Q: The target is a bacterial SMI1/KNR4 family protein: MVTIPQHGSNGELFDISAFLPDIDNFAKPDTWRITIEQCLGERAVEIERLSSSGYLLSDSAFRSLYHGIYQTIDGHFIGISGDRQLFELLAVDSSFWEVTGPQPFESHMLATYGAWQRA

The starting nanobody, numbered sequentially, is: QVQLVESGGGLVQAGGSLRLSCTASGRTFDIRIMAWFRQAPGKEREFLATVNWIGGFTYYMDSVKGRFTISRDKGKNTVYLQMDSLKPEDTAVYYCTAAGSGRSKGQYWGQGTQVTVSS

In silico complex, binder last:
């Protein structure tokens, strides 16, 4: 498990949309399980309600649903291929992400986004 | 619940500046993020900027980065949008929104304030 910031030093927002190219280059899931306690966007209330006990959806449905979300506050995202968990992303307090997966994926995410430093 | 009231809109010439305010009232203790959106006639609502309430981290969409500044005053429960170098395409109704947690959980919207930029 590695920890990366949600906000970059150049005013970037590191959220799901930024991570999708990294995920696609690593191992594209066919299915996601999400639990979104809180996020910002027009569909935020809908997504939070649908995912309150975990919500399983196809990769295409997930990307469509999360396109209208502009910032994740607290959320848990599991990428799945068949029966196999590929990676896990946990947004914490709109501040940082806990990234869990194979060492090559964790190392890539840490190198790309930097290590979280508790201020 | 939380109520949001925007103010500071008006008519301004291109190249001018305006400062919008949005004041939260009600159960405001648990605000996590405040943000600005806008909607031009016949267009979908457009996300502009966010500010994390506690840590003060900000994020801007490319369309406004460098011209608009989001800030907050926690003591007044108020978020601001300083808009500089205004263009006619900035003409829209501007909305603030807040994401609350705990007993204030939800995404709340103000009624909007009109900004009109003349050429």
């Amino acid at each position: 498990m590695v920890t990366i910031p949600q906000h970059g030093s150049n005013g970037e927002l590191f959220d799901i949309s930024a991570f999708l190219p990294d995920i696609d280059n690593f191992a594209k899931p066919d299915t996601w399980r999400i639990t979104i306690e809180q996020c910002l966007g027009e569909r935020a209330v809908e997504i939070e309600r649908l995912s309150s006990s975990g919500y399983l959806l196809s990769d295409s449905a997930f990307r469509s649903l999360y396109h209208g979300i502009y910032q994740t506050i607290d959320g848990h995202f599991i990428g799945i291929s068949g029966d196999r968990q590929l990676f896990e992303l946990l947004a914490v307090d709109s501040s940082f992400w806990e990234v869990t997966g194979p060492q090559p994926f964790e190392s890539h995410m840490l190198a790309t986004y930097g290590a979280w430093q508790r201020a | 619940q939380v109520q949001l009231v925007e103010s500071g809109g008006g008519l301004v010439q291109a190249g001018g500046s305006l400062r919008l305010s949005c004041t939260a009232s009600g159960r405001t203790f648990d605000i996590r993020i405040m943000a600005w959106f806008r909607q031009a006639p016949g267009k979908e609502r457009e996300f502009l900027a966010t500010v994390n309430w506690i840590g003060g981290f900000t994020y801007y969409m490319d369309s406004v980065k460098g011209r608009f500044t989001i800030s907050r005053d926690k003591g007044k429960n108020t978020v601001y949008l300083q808009m500089d170098s205004l263009k006619p395409e900035d003409t829209a109704v501007y909305y603030c929104t807040a994401a609350g947690s705990g007993r204030s959980k939800g995404q709340y919207w103000g009624q909007g304030t009109q900004v009109t930029v003349s050429s």

All structures and outcomes here come from computation, and no affinity is measured.

The first variant is G100S, in CDR3, where the binder's Gly100 hydrogen-bonds through its backbone to the target's Gln38. What happens?

A: Predicted binding is much weaker, and the starting design remains the parent. The variant has no reliable placement on the target. Serine could offer the same backbone bond, so the contacts leave the loss unexplained.

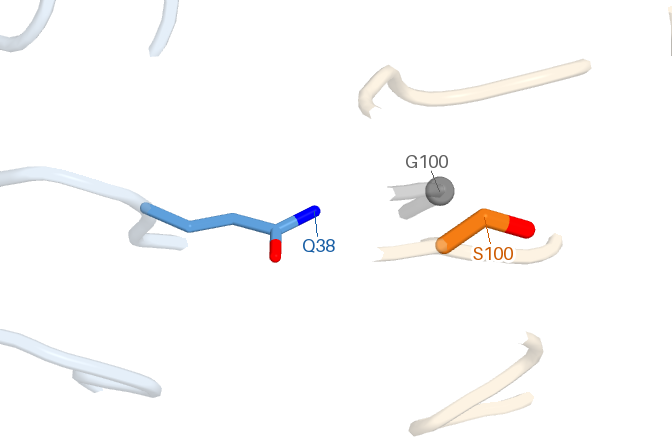
G100S near the target's Gln38, with the old side chain in gray, the new one in orange and target residues in blue. These views use one predicted model apiece and draw its polar contacts as dashes; a bond that most other predictions lack is treated as absent in the text.

Q: What about A35P/N52Q? The binder's Ala35, in CDR1, grazes the target's Leu40, and Asn52, in CDR2, hydrogen-bonds to the target's Gln71 and Ser94.

A: The pair is predicted to destabilize the complex and is dropped. In a different pose, Pro35 rests against Leu40, while Gln52 bonds to the target's His7, Tyr70 and Gln71. The longer amide may be unable to bridge to Ser94, though proline could also be responsible.

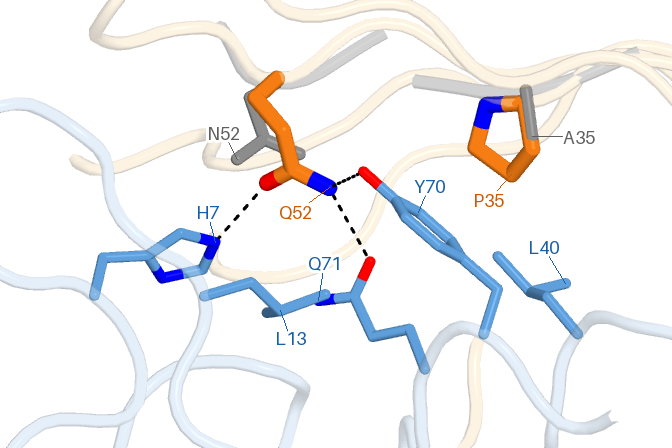
A35P/N52Q near the target's His7, Leu40, Tyr70 and Gln71, with the parent laid onto the new pose.

Q: K105Y/Q107M changes CDR3. The binder's Lys105 touches the target's Glu37 and bonds to its backbone; Gln107 lies against the target's Leu40 and bonds to the backbone of Gly41. How does it fare?

A: Predicted affinity decreases sharply, so neither is kept. No dependable pose emerges. Losing polar side chains that grip this target strand is a plausible cause, but their effects cannot be separated.

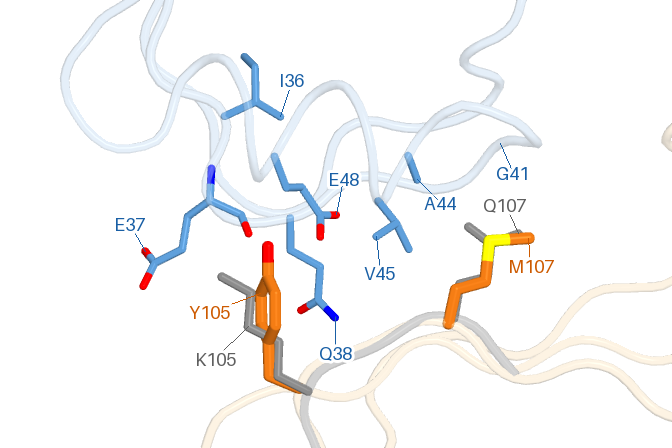
K105Y/Q107M laid onto the parent's pose, near the target's Glu37, Gln38 and Gly41.

Q: And Q107W alone, replacing that glutamine beside the target's Leu40 and Gly41?

A: It is predicted to bind worse and is set aside. The binder sits differently, with Trp107 against Leu40 and both touching and hydrogen-bonding to the target's Gln38. The rigid ring apparently cannot reproduce glutamine's bond to Gly41.

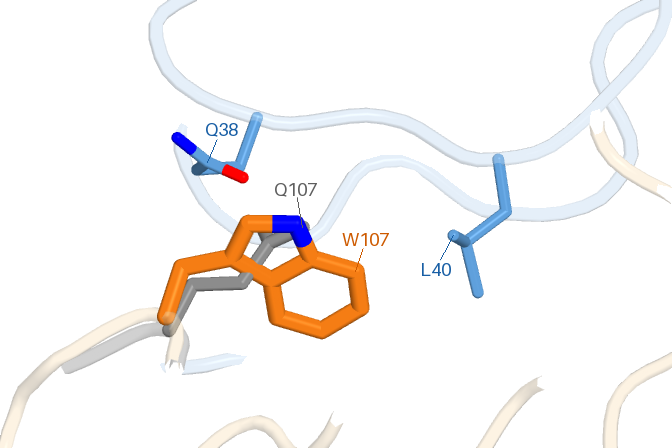
Q107W with the target's Gln38 and Leu40, the parent laid onto the new pose.

Q: In CDR1, the binder's Ile33 sits against the target's Gln71 and Ile73. What does I33V do?

A: It is expected to enhance affinity, and this variant becomes the parent. Val33 keeps those contacts, and the binder's Ala35 now settles against the target's Leu40. Removing one carbon may let the surfaces fit more closely while preserving the hydrophobic contact.

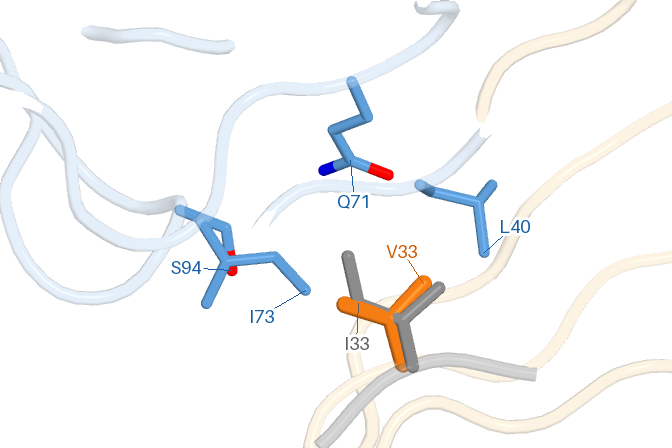
I33V among the target's Leu40, Gln71, Ile73 and Ser94.

Q: Next is F57L/K105A. The binder's Phe57, in CDR2, leans on the target's His7, and Lys105 now has a salt bridge to the target's Glu37 besides its backbone bond. What is the result?

A: The pair is predicted to destabilize the complex greatly, leaving the parent unchanged. Leu57 still reaches His7, but Ala105 has no lasting partner, and the binder's Ala35 leaves the target's Leu40. The missing lysine is a reasonable suspect, although neither replacement is isolated.

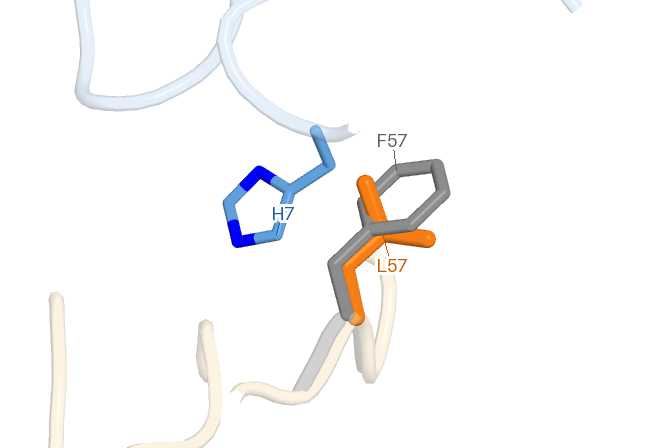
F57L beside the target's His7.

Q: What if F57W enlarges the ring that meets the target's His7?

A: Predicted affinity decreases steeply, and Phe57 stays. Trp57 touches the target's His7, Ser95 and Trp116, but the binder's Val33 and Asn52 lose the target's Gln71, and Ala35 loses the target's Leu40. The extra bulk seems to gain peripheral contacts at the expense of central ones.

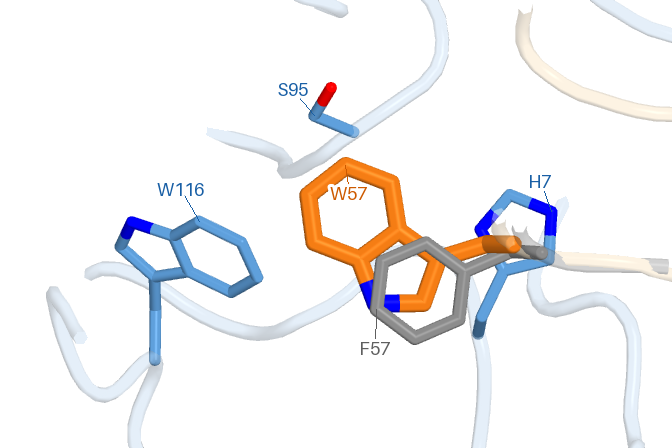
F57W with the target's His7, Ser95 and Trp116.

Q: The binder's Tyr59, also in CDR2, rests on the target's Leu13. How does Y59Q compare?

A: It is predicted to bind far worse and is discarded. The pose shifts, and Gln59 meets the target's Tyr70 instead. Although the framework gains contacts, the binder's Arg32 loses the target's Gln38, Ile73 and Asp74. The aromatic ring on Leu13 probably helps hold the binder's orientation.

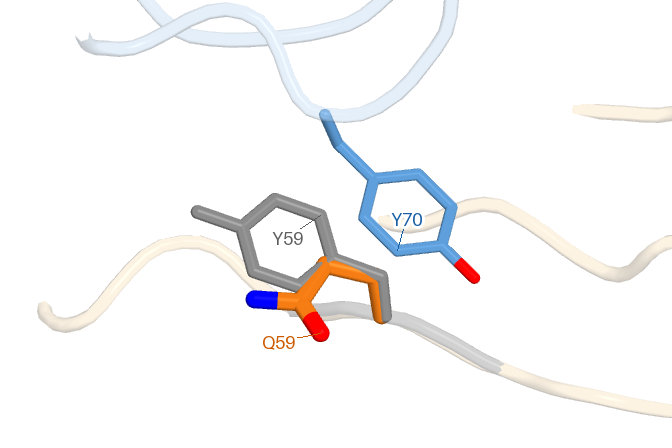
Y59Q beside the target's Tyr70, with the parent laid onto the new pose.

Q: What of T50E/G100V? The binder's Thr50, in CDR2, hydrogen-bonds to the target's Gln71, and Gly100 has its backbone bond to the target's Gln38.

A: Together they are expected to reduce affinity greatly, so the parent stands. Glu50 bonds to the target's His7 and Gln71, and Val100 retains the backbone bond. However, the binder shifts: its Val33 leaves the target's Gln71 and Ile73, and its Arg32 loses Gln38. A longer, charged residue at 50 may force this movement, but valine could contribute.

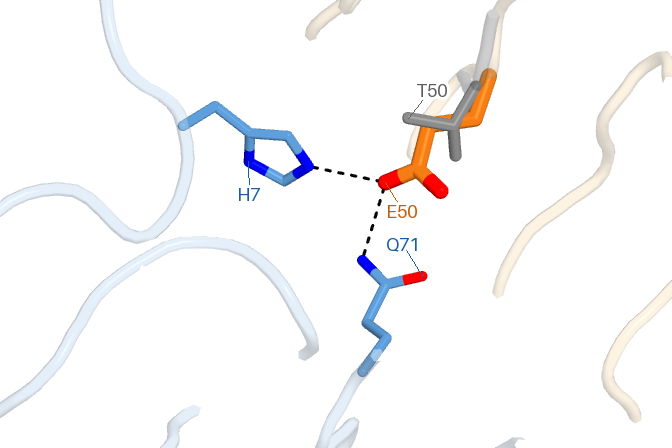
T50E with the target's His7 and Gln71, the parent laid onto the new pose.

Q: N52Y replaces the binder's asparagine that links the target's Gln71 with the side chain and backbone of Ser94. What follows?

A: Predicted binding is far weaker, and Asn52 is retained. The variant cannot be positioned with confidence. A compact amide both donates and accepts hydrogen bonds at short range, a role that tyrosine's large ring is unlikely to fill.

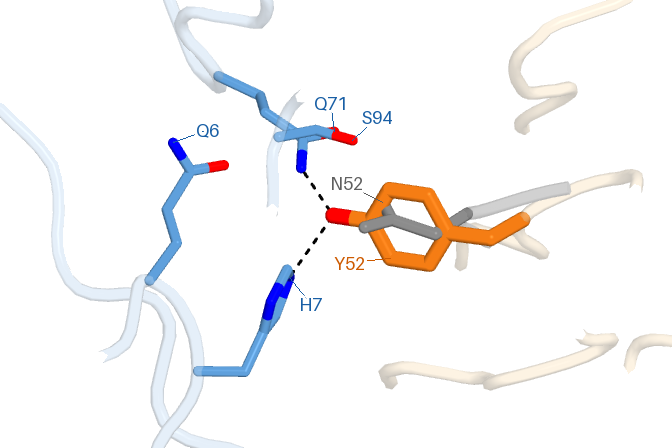
N52Y near the target's Gln6, His7, Gln71 and Ser94.

Q: And F57Y, adding a hydroxyl to the binder's ring at the target's His7?

A: Predicted affinity decreases, so it is not carried forward. Tyr57 touches His7 and the target's Trp116, while the binder's Val33 loses the target's Gln71. As with tryptophan, reaching farther here appears to disturb the central fit.

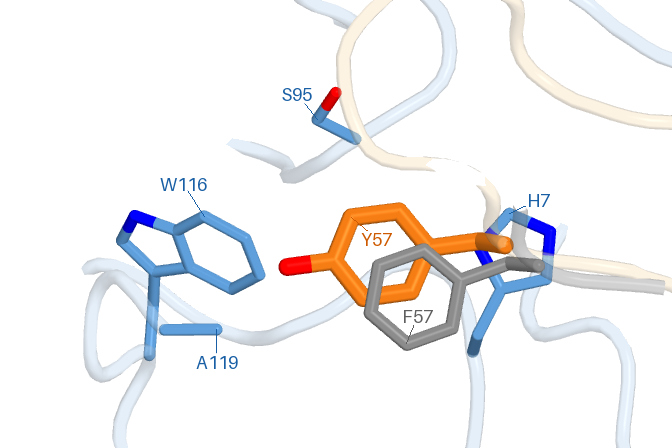
F57Y near the target's His7, Ser95, Trp116 and Ala119.

Q: In A35L/K105H, the binder's alanine against the target's Leu40 changes along with its lysine paired with the target's Glu37. What is predicted?

A: The pair is predicted to destabilize the complex severely and is rejected. Its placement is too uncertain to assign contacts. Leucine may crowd Leu40, and histidine is shorter than lysine and usually uncharged, so either could be responsible.

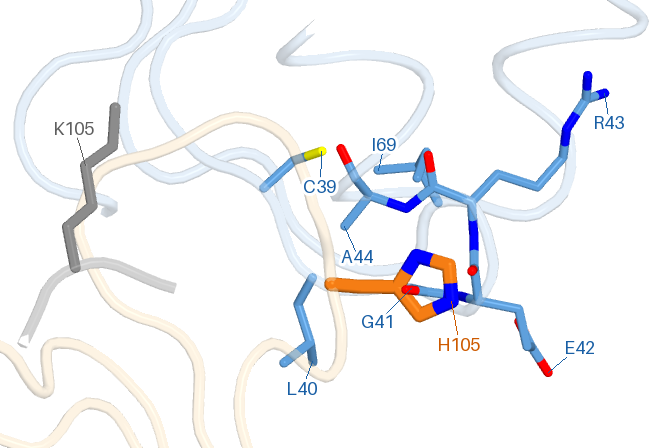
K105H laid onto the parent's pose, near the target's Leu40, Gly41 and Glu42.

Q: How about F57I/G100L, at the binder's phenylalanine on the target's His7 and its glycine bonded to the target's Gln38?

A: This variant is predicted to bind better and takes over as parent, with Val33 still in place. Ile57 keeps His7, and Leu100 keeps the backbone bond. The binder's Val33 gains the target's Leu40, its Tyr59 gains Glu12, and its framework Lys65 bonds to the backbone of the target's Asn10. Less bulk at 57 or a less flexible CDR3 might improve the seating, but credit belongs to the pair.

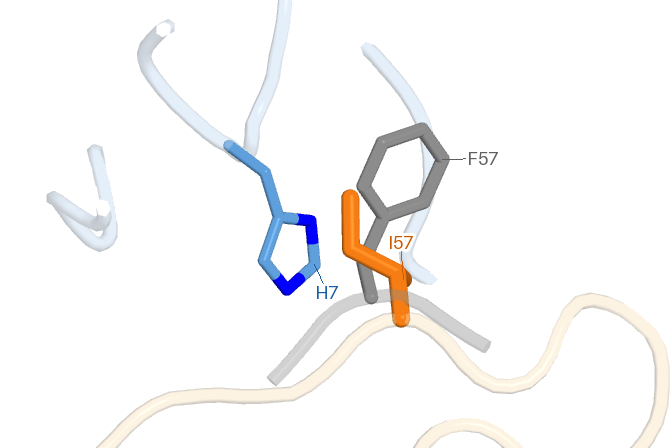
F57I beside the target's His7.

Q: L100T/S101K alters neighbours in CDR3. The binder's Leu100 bonds through its backbone to the target's Gln38, which Ser101 only brushes. How does that turn out?

A: Predicted binding is weaker, and both are dropped. Thr100 preserves the backbone bond, and Lys101 forms salt bridges with the target's Asp74 and Asp93. Meanwhile, the binder's Arg32 loses Asp74 and Gln38, and its Val33 loses the target's Leu40. Lysine may compete for an acidic patch that arginine already serves, though threonine's share is unknown.

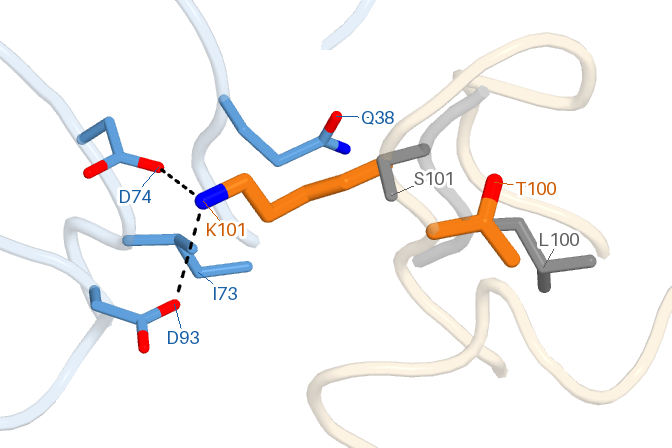
L100T/S101K with the target's Gln38, Ile73, Asp74 and Asp93.

Q: What does Q107V do, given that the binder's glutamine lies on the target's Leu40 and bonds to Gly41?

A: It is expected to reduce affinity considerably, so Gln107 stays. Val107 only skims the target's Cys39, Leu40 and Glu48, and the binder's Lys65, Lys105 and Trp109 lose contacts too. Valine probably lacks both the reach and the polar tip needed here.

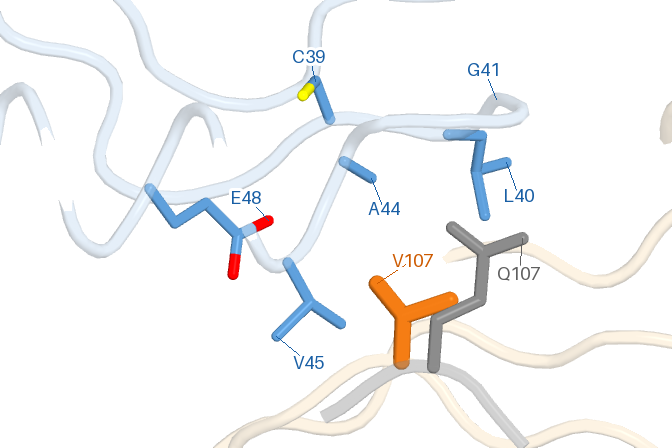
Q107V near the target's Cys39, Leu40, Gly41 and Glu48.

Q: The binder's Ala99, in CDR3, is in faint contact with the target's Gln38, Leu40 and Ile73. What about A99V?

A: The replacement is predicted to stabilize the complex and joins the parent. Val99 fits against those same residues, suggesting that its added methyl groups fill a largely hydrophobic gap. The binder's Val33 gives up Leu40, while its Lys105 trades a salt bridge with the target's Glu48 for one with Glu37 and also touches Gln38.

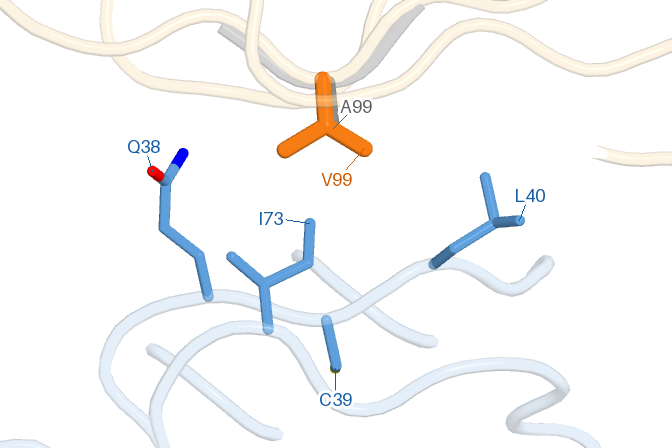
A99V among the target's Gln38, Cys39, Leu40 and Ile73.

Q: And A35R, where the binder's alanine meets the target's Leu40?

A: Predicted affinity decreases drastically, and Ala35 remains. No trustworthy arrangement of the complex appears. A long, charged side chain probably suits this tight, hydrophobic spot poorly.

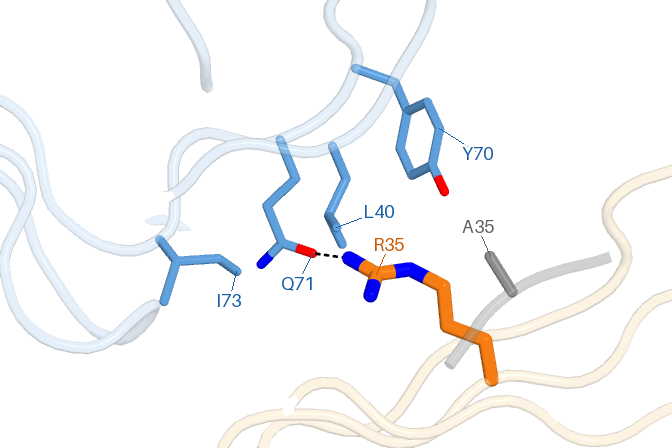
A35R near the target's Leu40, Tyr70, Gln71 and Ile73.

Q: Which design comes out best overall?

A: The one carrying I33V/F57I/A99V/G100L, which has a confidently modelled interface and is predicted to bind far better than the start: QVQLVESGGGLVQAGGSLRLSCTASGRTFDIRVMAWFRQAPGKEREFLATVNWIGGITYYMDSVKGRFTISRDKGKNTVYLQMDSLKPEDTAVYYCTAVLSGRSKGQYWGQGTQVTVSS

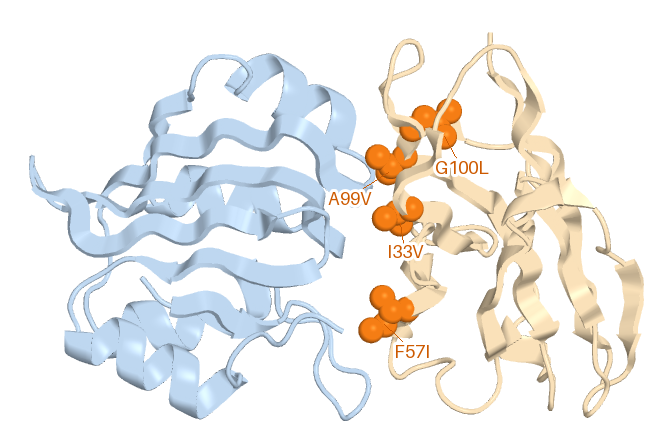
The final complex, with the target in pale blue, the binder in pale orange and side chains differing from the start as orange spheres.

Q: What does this target want from a binder?

A: The predictions favor small hydrophobic side chains over the target's Leu40 and Ile73: valine at binder positions 33 and 99, and alanine at 35. The framework's Phe37 and Phe47 cover the target's Tyr70, while Arg45 and Trp109 meet its Glu42, although these binder positions are never varied.

Around that centre, they favor polar groups of the right length. The binder's Thr50 and Asn52 hold the target's Gln71, with Asn52 also reaching Ser94. Its Arg32 pairs with the target's Asp74 and Asp93, Lys105 with Glu37, and Gln107 with the Gly41 backbone. On the target's loop around His7 and Leu13, the favored binder residues are Tyr59 and Ile57, the latter supported only together with Leu100, whose backbone bonds to the target's Gln38.

The predictions argue against larger rings at 52 or 57, arginine at 35, serine at 100, and giving up Tyr59 or Gln107. They also counsel caution about removing Lys105 or adding a positive charge at 101, both seen only in combinations. In these models, new contacts tend not to pay when they displace the ones already anchoring the binder.